A methionine on one helix of the target, an MmcQ/YjbR family DNA-binding protein from Paenibacillus, marks the middle of this binding site, with acidic residues to one side and basic ones to the other. The binder is a nanobody. All structures and effects on binding described here come from a prediction model, and none has been measured at the bench.

Target sequence: MNTTEIMEYALSKPGAAADRPFDNETDVLRVGGKMFALLPSGAAPGEGSVTLKCPPEEAELLRMQYPEAVKPGYHMNKRHWNTVRLDGSLDPQEIMDMVDVSYMLVRGSLSKKMQQHILQHGGSDWNES

Starting nanobody: QVQLVESGGGLVQAGGSLRLSCAASRYSRPNYAMAWFRRAPGKEREFVAAIRESDGSTYYADSVKGRFTISRDHAKNTVSLQMNSLRPEDTAVYYCAIELVRPTLDDEIDYFYWGQGTRVTVSA

Backbone model:
């Protein structure tokens, strides 16, 4: 799974948007204005990464389970963020699960009114699966 | 992605019983809770029951307490809903759902993965 495929998957989430706020080399994905994924651009195939939010206990477990592919997040709170290597060592489904978790952690931190607005006006209708 | 498939719906007489099942294609991580919701014709989707992953504790909507029982089978990644003493007002499409990260069990906004639903019709 490459950075383009992850970008497309992450952008499919209701209310997800991308920008490059501080340099032209990192795509930042946001929901309700808050970051849920960071993707360095321009990486060679097999050398990309994605930085994602994670519950602290799960973040530690993932680092223990995948010590080469999952590292504490660069320039992020290390308790809550992991950097995941896109080198083919992780099952694409597991990476997509990590994106889903990051999105829900960040969306869930928004007010219920904001979340309802996002789900009514962004992406897929939550009444369908 | 995790796929959820509900089964066990159908037509039943009032006072009867049905057992719904929901199979997940694989274990989602993390998986905070599994739940059933339902949507009756012309109404909004409402919470029915949930089971917490960490300790197996269960939660029910007042309208189904004492009649419905939620249970799970970790080995098969399934959750079931035993529905007894069914009433015409239990007629609905029943949806299985997974909550990944939030502690609130009865709010559909916190559930991420959803099944397509299984129809239950309770005749008078």
């Amino acid at each position: 799974m490459n950075t383009t495929e992850i970008m497309e998957y992450a952008l499919s989430k209701p209310g997800a948007a991308a920008d490059r706020p501080f340099d032209n080399e990192t795509d930042v994905l946001r929901v309700g204005g808050k970051m849920f994924a960071l993707l360095p651009s321009g990486a060679a195939p097999g050398e990309g990464s994605v930085t994602l939010k994670c519950p602290p206990e799960e973040a530690e477990l993932l680092r223990m389970q995948y010590p080469e592919a999952v590292k504490p997040g660069y320039h992020m709170n290390k308790r809550h963020w992991n950097t995941v290597r896109l080198d083919g060592s992780l099952d694409p489904q597991e990476i997509m699960d990590m994106v889903d978790v990051s999105y829900m952690l960040v969306r869930g931190s928004l007010s219920k009114k904001m979340q309802q607005h996002i789900l009514q006006h962004g992406g897929s209708d939550w009444n369908e699966s | 992605q995790v796929q959820l498939v509900e089964s066990g719906g159908g037509l039943v007489q009032a006072g009867g019983s049905l057992r719904l099942s929901c199979a997940a294609s694989r274990y989602s991580r993390p998986n905070y809770a599994m739940a059933w919701f339902r949507r009756a014709p012309g109404k909004e989707r409402e919470f029915v029951a949930a089971i917490r992953e960490s300790d197996g504790s269960t939660y029910y909507a007042d309208s189904v307490k004492g009649r419905f029982t939620i249970s799970r089978d970790h080995a098969k990644n399934t959750v079931s809903l035993q529905m007894n003493s069914l009433r015409p007002e239990d007629t609905a499409v029943y949806y299985c759902a997974i909550e990944l990260v939030r502690p609130t069990l009865d709010d559909e906004i916190d559930y991420f993965y959803w099944g397509q639903g299984t129809r239950v019709t309770v005749s008078a």

Numbering runs sequentially along each chain and follows no antibody scheme. The central methionine is target Met104. The nanobody's CDR1 loop faces the acidic side, where Arg26 pairs with target Asp97 and Arg29 with target Glu58. Its CDR3 loop runs across target Asp100, Val101 and Met104 and reaches Lys112 and Leu119. This design is the first baseline, and each candidate is built on and compared with the best design so far.

## Candidate 1

R29G+F112L+Y113F ranks far worse. In the baseline, binder Arg29 bonds to target Glu58 and Gln65, Phe112 rests against target Lys13, Asp100, Tyr103 and Met104, and Tyr113 hydrogen-bonds to target Asp97 and Asp100. The edits remove a charge, a ring and a hydroxyl together. No reliable pose results, and their effects cannot be separated.

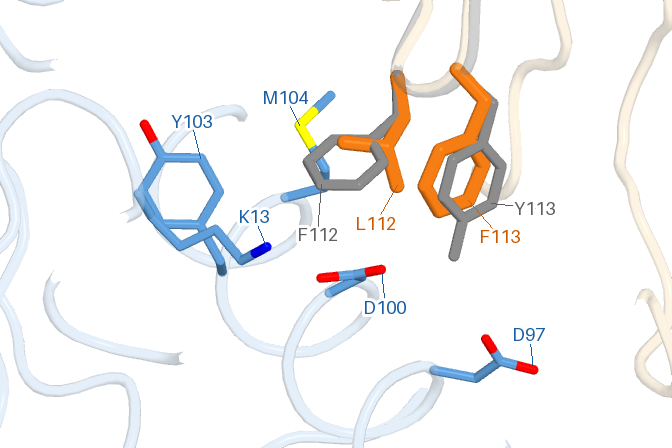
F112L+Y113F laid onto the baseline pose, with old side chains in gray, new ones in orange, and target Lys13, Asp97, Asp100, Tyr103 and Met104 in blue. Here and below, any dashes link polar atoms that lie close in one sampled model; some don't hold up in repeat predictions, and the text doesn't count them.

## Candidate 2

With R26K+I109R, the modelled interaction gets much weaker. The model cannot place this nanobody with confidence. Lysine may fall short of the salt bridge that Arg26 makes with target Asp97. Arginine also puts a positive charge where Ile109 lies against target Lys112, Gln115, Gln116 and Leu119, probably an unwelcoming spot for it.

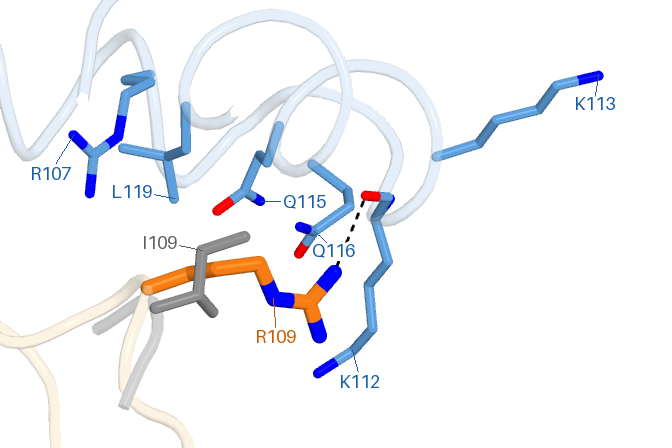
I109R beside target Arg107, Lys112, Gln115, Gln116 and Leu119.

## Candidate 3

R29Q is a poorer predicted binder. Glutamine can form hydrogen bonds but cannot replace arginine's salt bridge to target Glu58. The pose becomes uncertain, suggesting that this baseline relies on that charge pair.

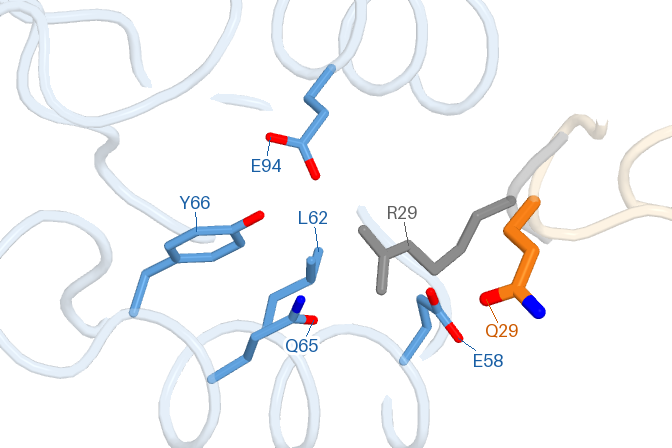
R29Q near target Glu58, Leu62, Gln65, Tyr66 and Glu94.

## Candidate 4

R29K+P30A+L100M ranks far worse. Lysine shortens the reach toward target Glu58, alanine removes the proline ring lying on target Glu58 and Val101, and flexible methionine replaces the leucine on target Asp100 and Val101. Without a dependable pose, any of the three could be responsible.

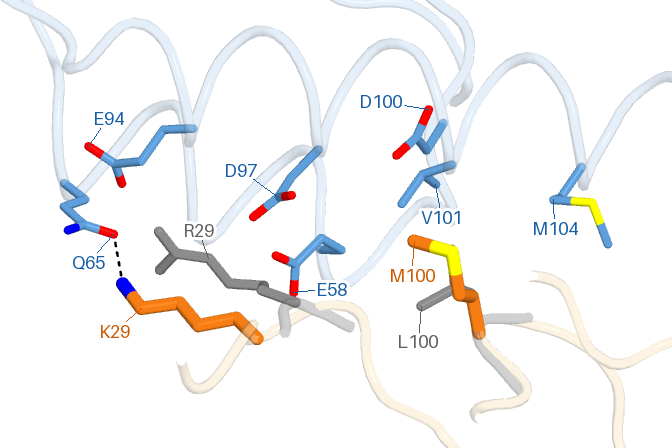
R29K+L100M with target Glu58, Gln65, Asp100 and Val101.

## Candidate 5

R29Q+P30F+F112A is a far better predicted binder. Where proline touches target Glu58 and Val101, Phe30 spreads over Leu62, Asp97, Met98 and Val101, a largely nonpolar patch suited to an aromatic ring. Binder Ser28 also gains a hydrogen bond to target Asp97.

The other edits give up contacts. Gln29 loses the salt bridge and only grazes the target, while Ala112 retains just target Met104. Since R29Q alone ranks worse, Phe30 is a plausible source of the gain, although this candidate does not isolate it. All three edits enter the baseline.

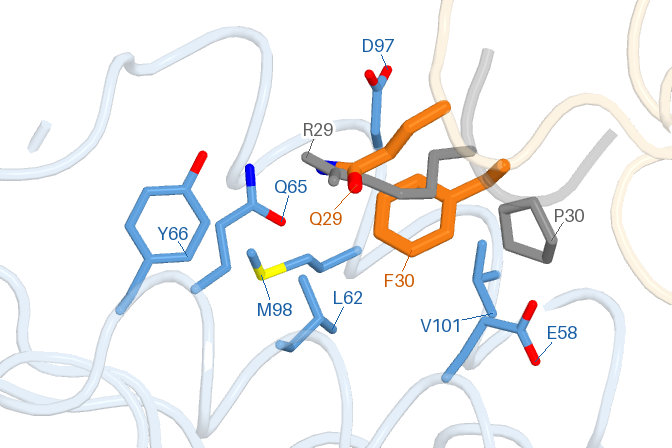
P30F+R29Q with target Glu58, Leu62, Gln65, Asp97, Met98 and Val101.

## Candidate 6

With Y32K, the modelled interaction gets stronger. Tyr32 has no consistent contact with the target, whereas Lys32 forms a salt bridge with target Glu58. The likely benefit is that this glutamate regains a positive partner, now that Arg29 is gone. The edit is carried forward.

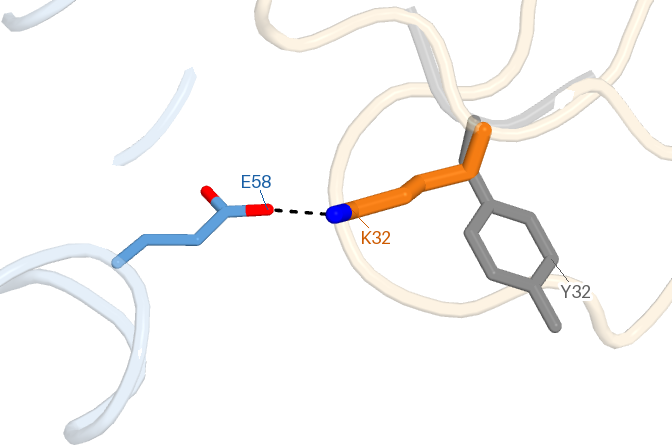
Y32K beside target Glu58.

## Candidate 7

Q29N+I109V+D110E ranks far worse. Asn29 gains a hydrogen bond to target Glu94, Glu110 gains a salt bridge to target Lys112, and Phe30 now touches target Glu58. The smaller Val109 keeps its backbone bond to target Arg107 and its contact with Leu119, but loses Lys112, Gln115 and Gln116. That lost packing may outweigh the gains, though the contacts do not settle the matter.

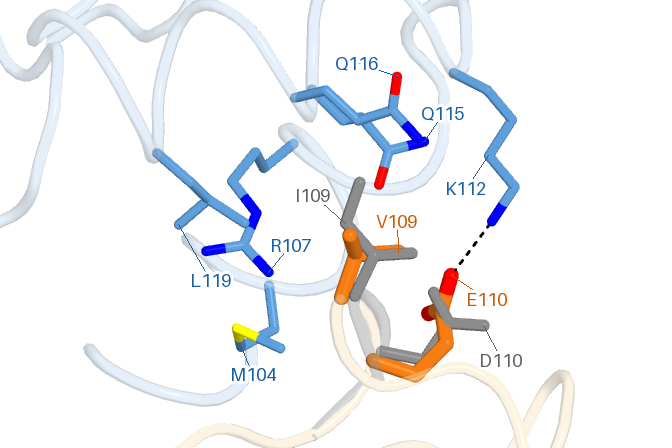
I109V+D110E with target Arg107, Lys112, Gln115, Gln116 and Leu119.

## Candidate 8

L100F+I109L+Y113I gives a poorer predicted binder. Phe100 adds contact with target Asp97, but Leu109 loses target Leu119, and Ile113 cannot make tyrosine's hydrogen bond to target Asp100. Either loss, or the extra bulk at binder position 100, could contribute.

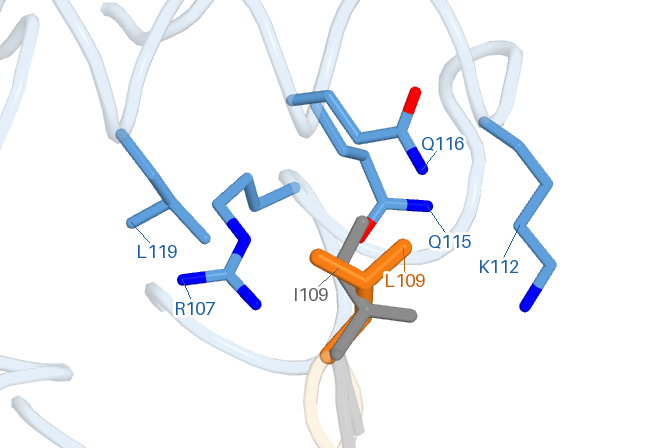
I109L among target Arg107, Lys112, Gln115, Gln116 and Leu119.

## Candidate 9

S28L+L100F+Y113F makes the modelled interaction much weaker. Two hydroxyls disappear, taking with them the hydrogen bonds from Ser28 to target Asp97 and from Tyr113 to target Asp100. Phe100 again extends onto Asp97. Covering carboxylates with nonpolar groups while removing their partners is probably costly.

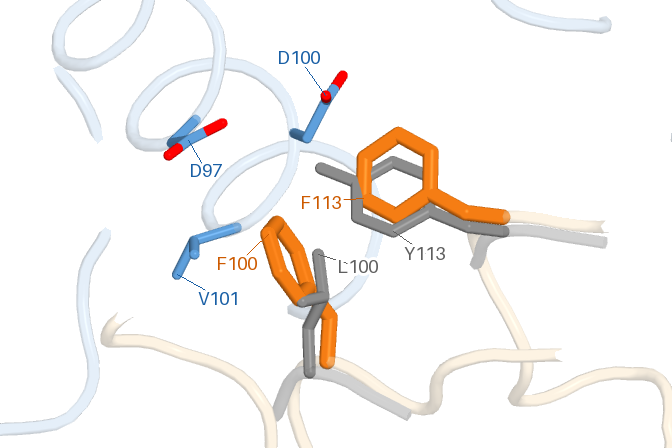
L100F+Y113F against target Asp97, Asp100 and Val101.

## Candidate 10

F30V ranks worse. Valine still touches target Asp97 and Val101 but no longer reaches Leu62 or Met98. This single edit supports the idea that binder position 30 needs a side chain large enough to span the nonpolar patch.

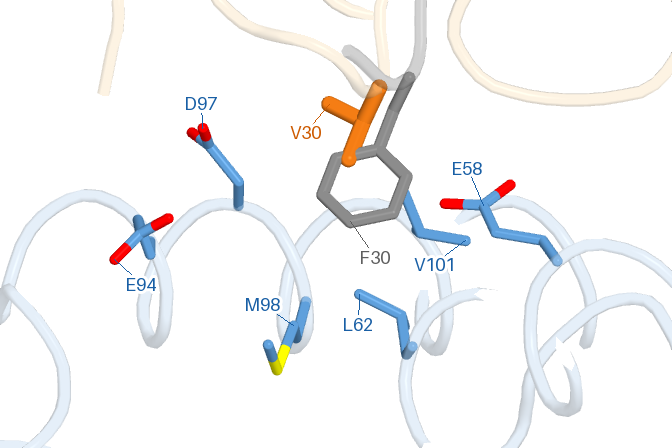
F30V with target Leu62, Asp97, Met98 and Val101.

## Candidate 11

S28T+D110R ranks better. Threonine preserves serine's hydrogen bond to target Asp97. Asp110 only skims the target, while Arg110 lies against target Gly108 and hydrogen-bonds to its backbone, which glycine's lack of a side chain leaves accessible. Binder Ile109 loses its contact with target Lys112. The new bond may explain the gain, but neither edit is tested alone. Both join the baseline.

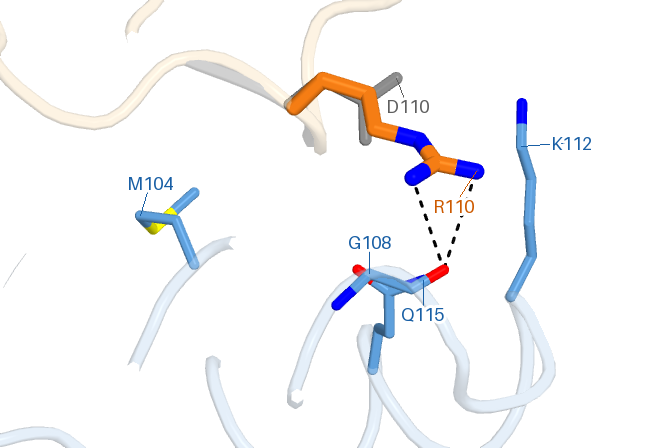
D110R near target Met104, Gly108, Lys112 and Gln115.

## Candidate 12

L100H+I109L is a far poorer predicted binder. Histidine brings a polar ring to where leucine meets target Asp100 and Val101, and Leu109 changes the branching of the side chain next to target Leu119. Either could disturb the fit, but the pose is too uncertain to show how.

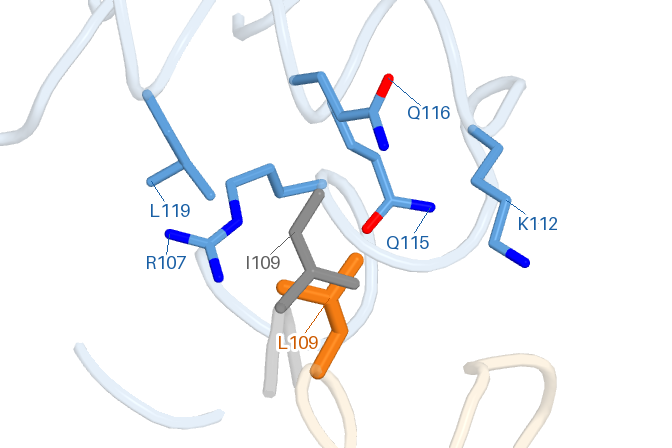
I109L beside target Arg107, Gln115, Gln116 and Leu119.

## Candidate 13

With L100F alone, the modelled interaction gets much weaker. Phenylalanine touches target Asp100 and Val101 just as leucine does, and binder Val101 even gains contact with target Val101. The contacts do not explain the drop, although the ring may simply be the wrong shape.

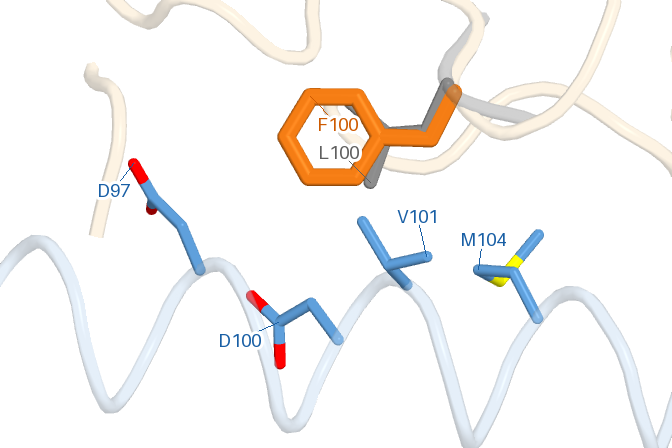
L100F with target Asp97, Asp100, Val101 and Met104.

## Candidate 14

L100Y+Y111W+Y113L ranks far worse. Another ring replaces Leu100, tryptophan enlarges a residue that only brushes target Met104, and Leu113 lacks the hydroxyl that bonds to target Asp100. The model finds no trustworthy arrangement, so the cause stays unresolved.

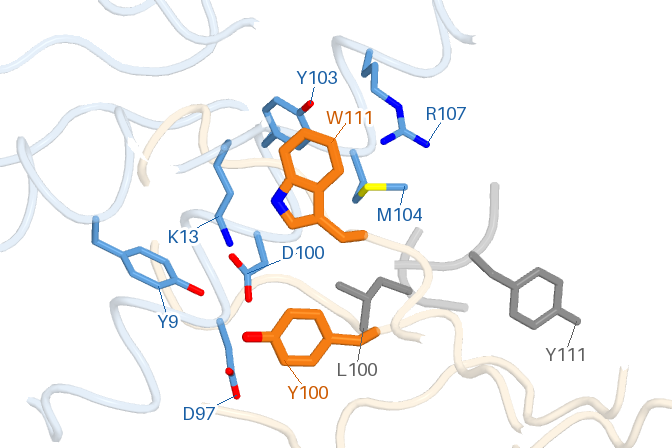
Y111W+L100Y laid onto the baseline pose, near target Asp97, Asp100, Tyr103, Met104 and Arg107.

## Candidate 15

D107E yields a far poorer predicted binder. In the baseline, Asp107 forms a salt bridge with target Lys112. Glutamate keeps the charge and adds only one methylene group, yet the pose becomes unreliable. Exact reach, or aspartate's influence on loop shape, appears to matter here.

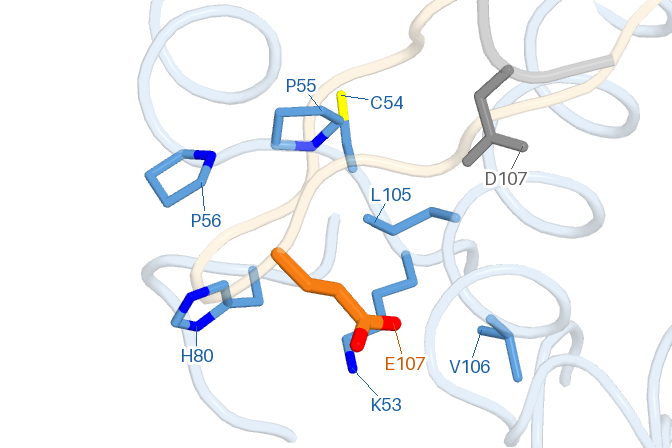
D107E laid onto the baseline pose, with target Lys53, Pro55, His80 and Leu105.

## Candidate 16

Q29R+I109L+A112F ranks worse. By now Gln29 hydrogen-bonds to target Gln65 and Glu94. Arginine keeps the Gln65 bond, touches Leu62 and forms salt bridges with Glu58 and Glu94. Phe112 recovers its broad contact around target Tyr103, while Leu109 trades target Leu119 for Lys112. Losing Leu119 may contribute, but the contacts leave the result largely unexplained: a busier interface need not rank better.

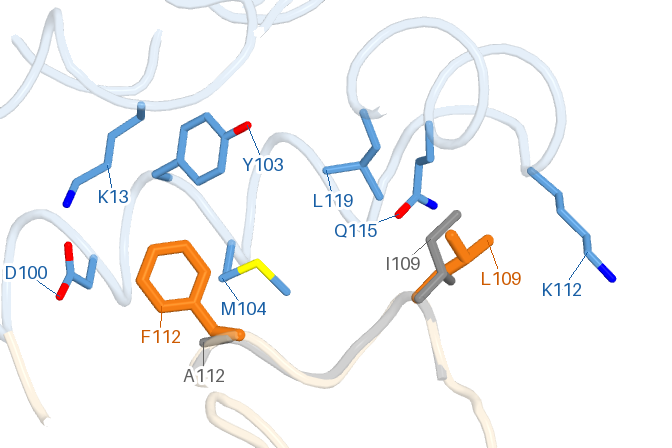
I109L+A112F with target Lys13, Tyr103, Met104, Lys112 and Leu119.

## Candidate 17

T28K makes the modelled interaction much weaker. Lysine rests against target Asp97 without forming a salt bridge, and threonine's hydrogen bond is lost. Binder Gln29 also loses its bond to target Glu94. A short hydroxyl side chain seems to suit this spot better than a long one of complementary charge.

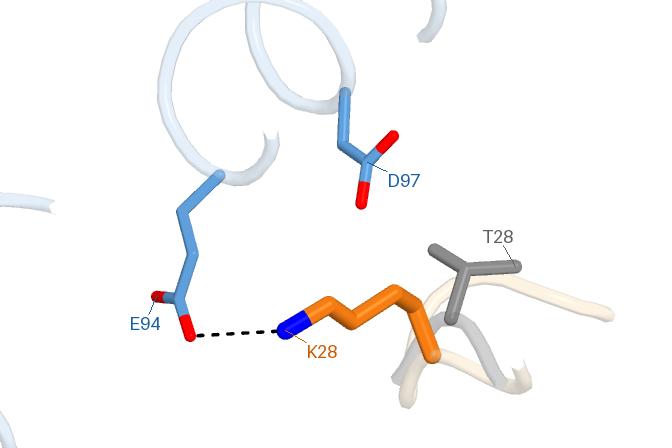
T28K beside target Glu94 and Asp97.

## What the target wants

The best design is candidate 11, which ranks far better than the start and has a confidently predicted interface. It carries S28T+R29Q+P30F+Y32K+D110R+F112A.

Final nanobody: QVQLVESGGGLVQAGGSLRLSCAASRYTQFNKAMAWFRRAPGKEREFVAAIRESDGSTYYADSVKGRFTISRDHAKNTVSLQMNSLRPEDTAVYYCAIELVRPTLDDEIRYAYWGQGTRVTVSA

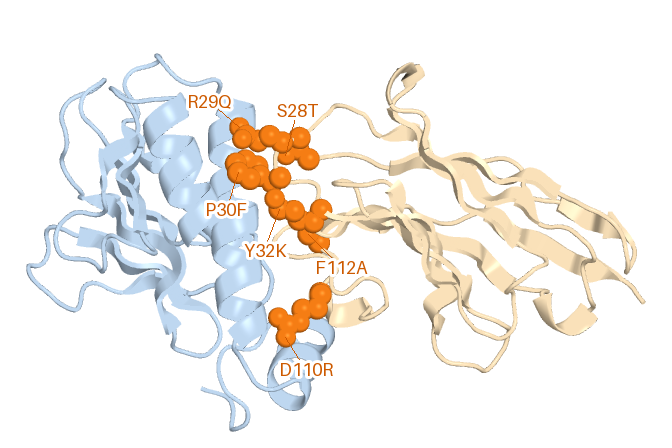
The whole final complex, with the target in pale blue, the binder in pale orange and side chains that differ from the start as orange spheres.

In CDR1, the predictions favor a large aromatic side chain at position 30 over target Leu62, Met98 and Val101, a positive charge at 32 for target Glu58, and a small hydroxyl side chain at 28 for target Asp97. Single edits support all three preferences. Binder Arg26 adds a salt bridge to Asp97, and Gln29 bonds to target Gln65 and Glu94.

In CDR3, single edits favor keeping Leu100 on target Asp100 and Val101, and Asp107 paired with target Lys112. Less directly, combined edits point to Ile109 against target Leu119, Arg110 at the backbone of target Gly108, and Tyr113 bonded to target Asp100. Binder Val101 and Ala112 cover the central Met104, with no apparent need for a ring at 112.

The predictions disfavor rings at binder position 100, shrinking Phe30, lengthening Asp107 and removing the hydroxyls that face the target's two aspartates. Across the site, they favor a matching charge only when the side chain's length and shape also appear to fit.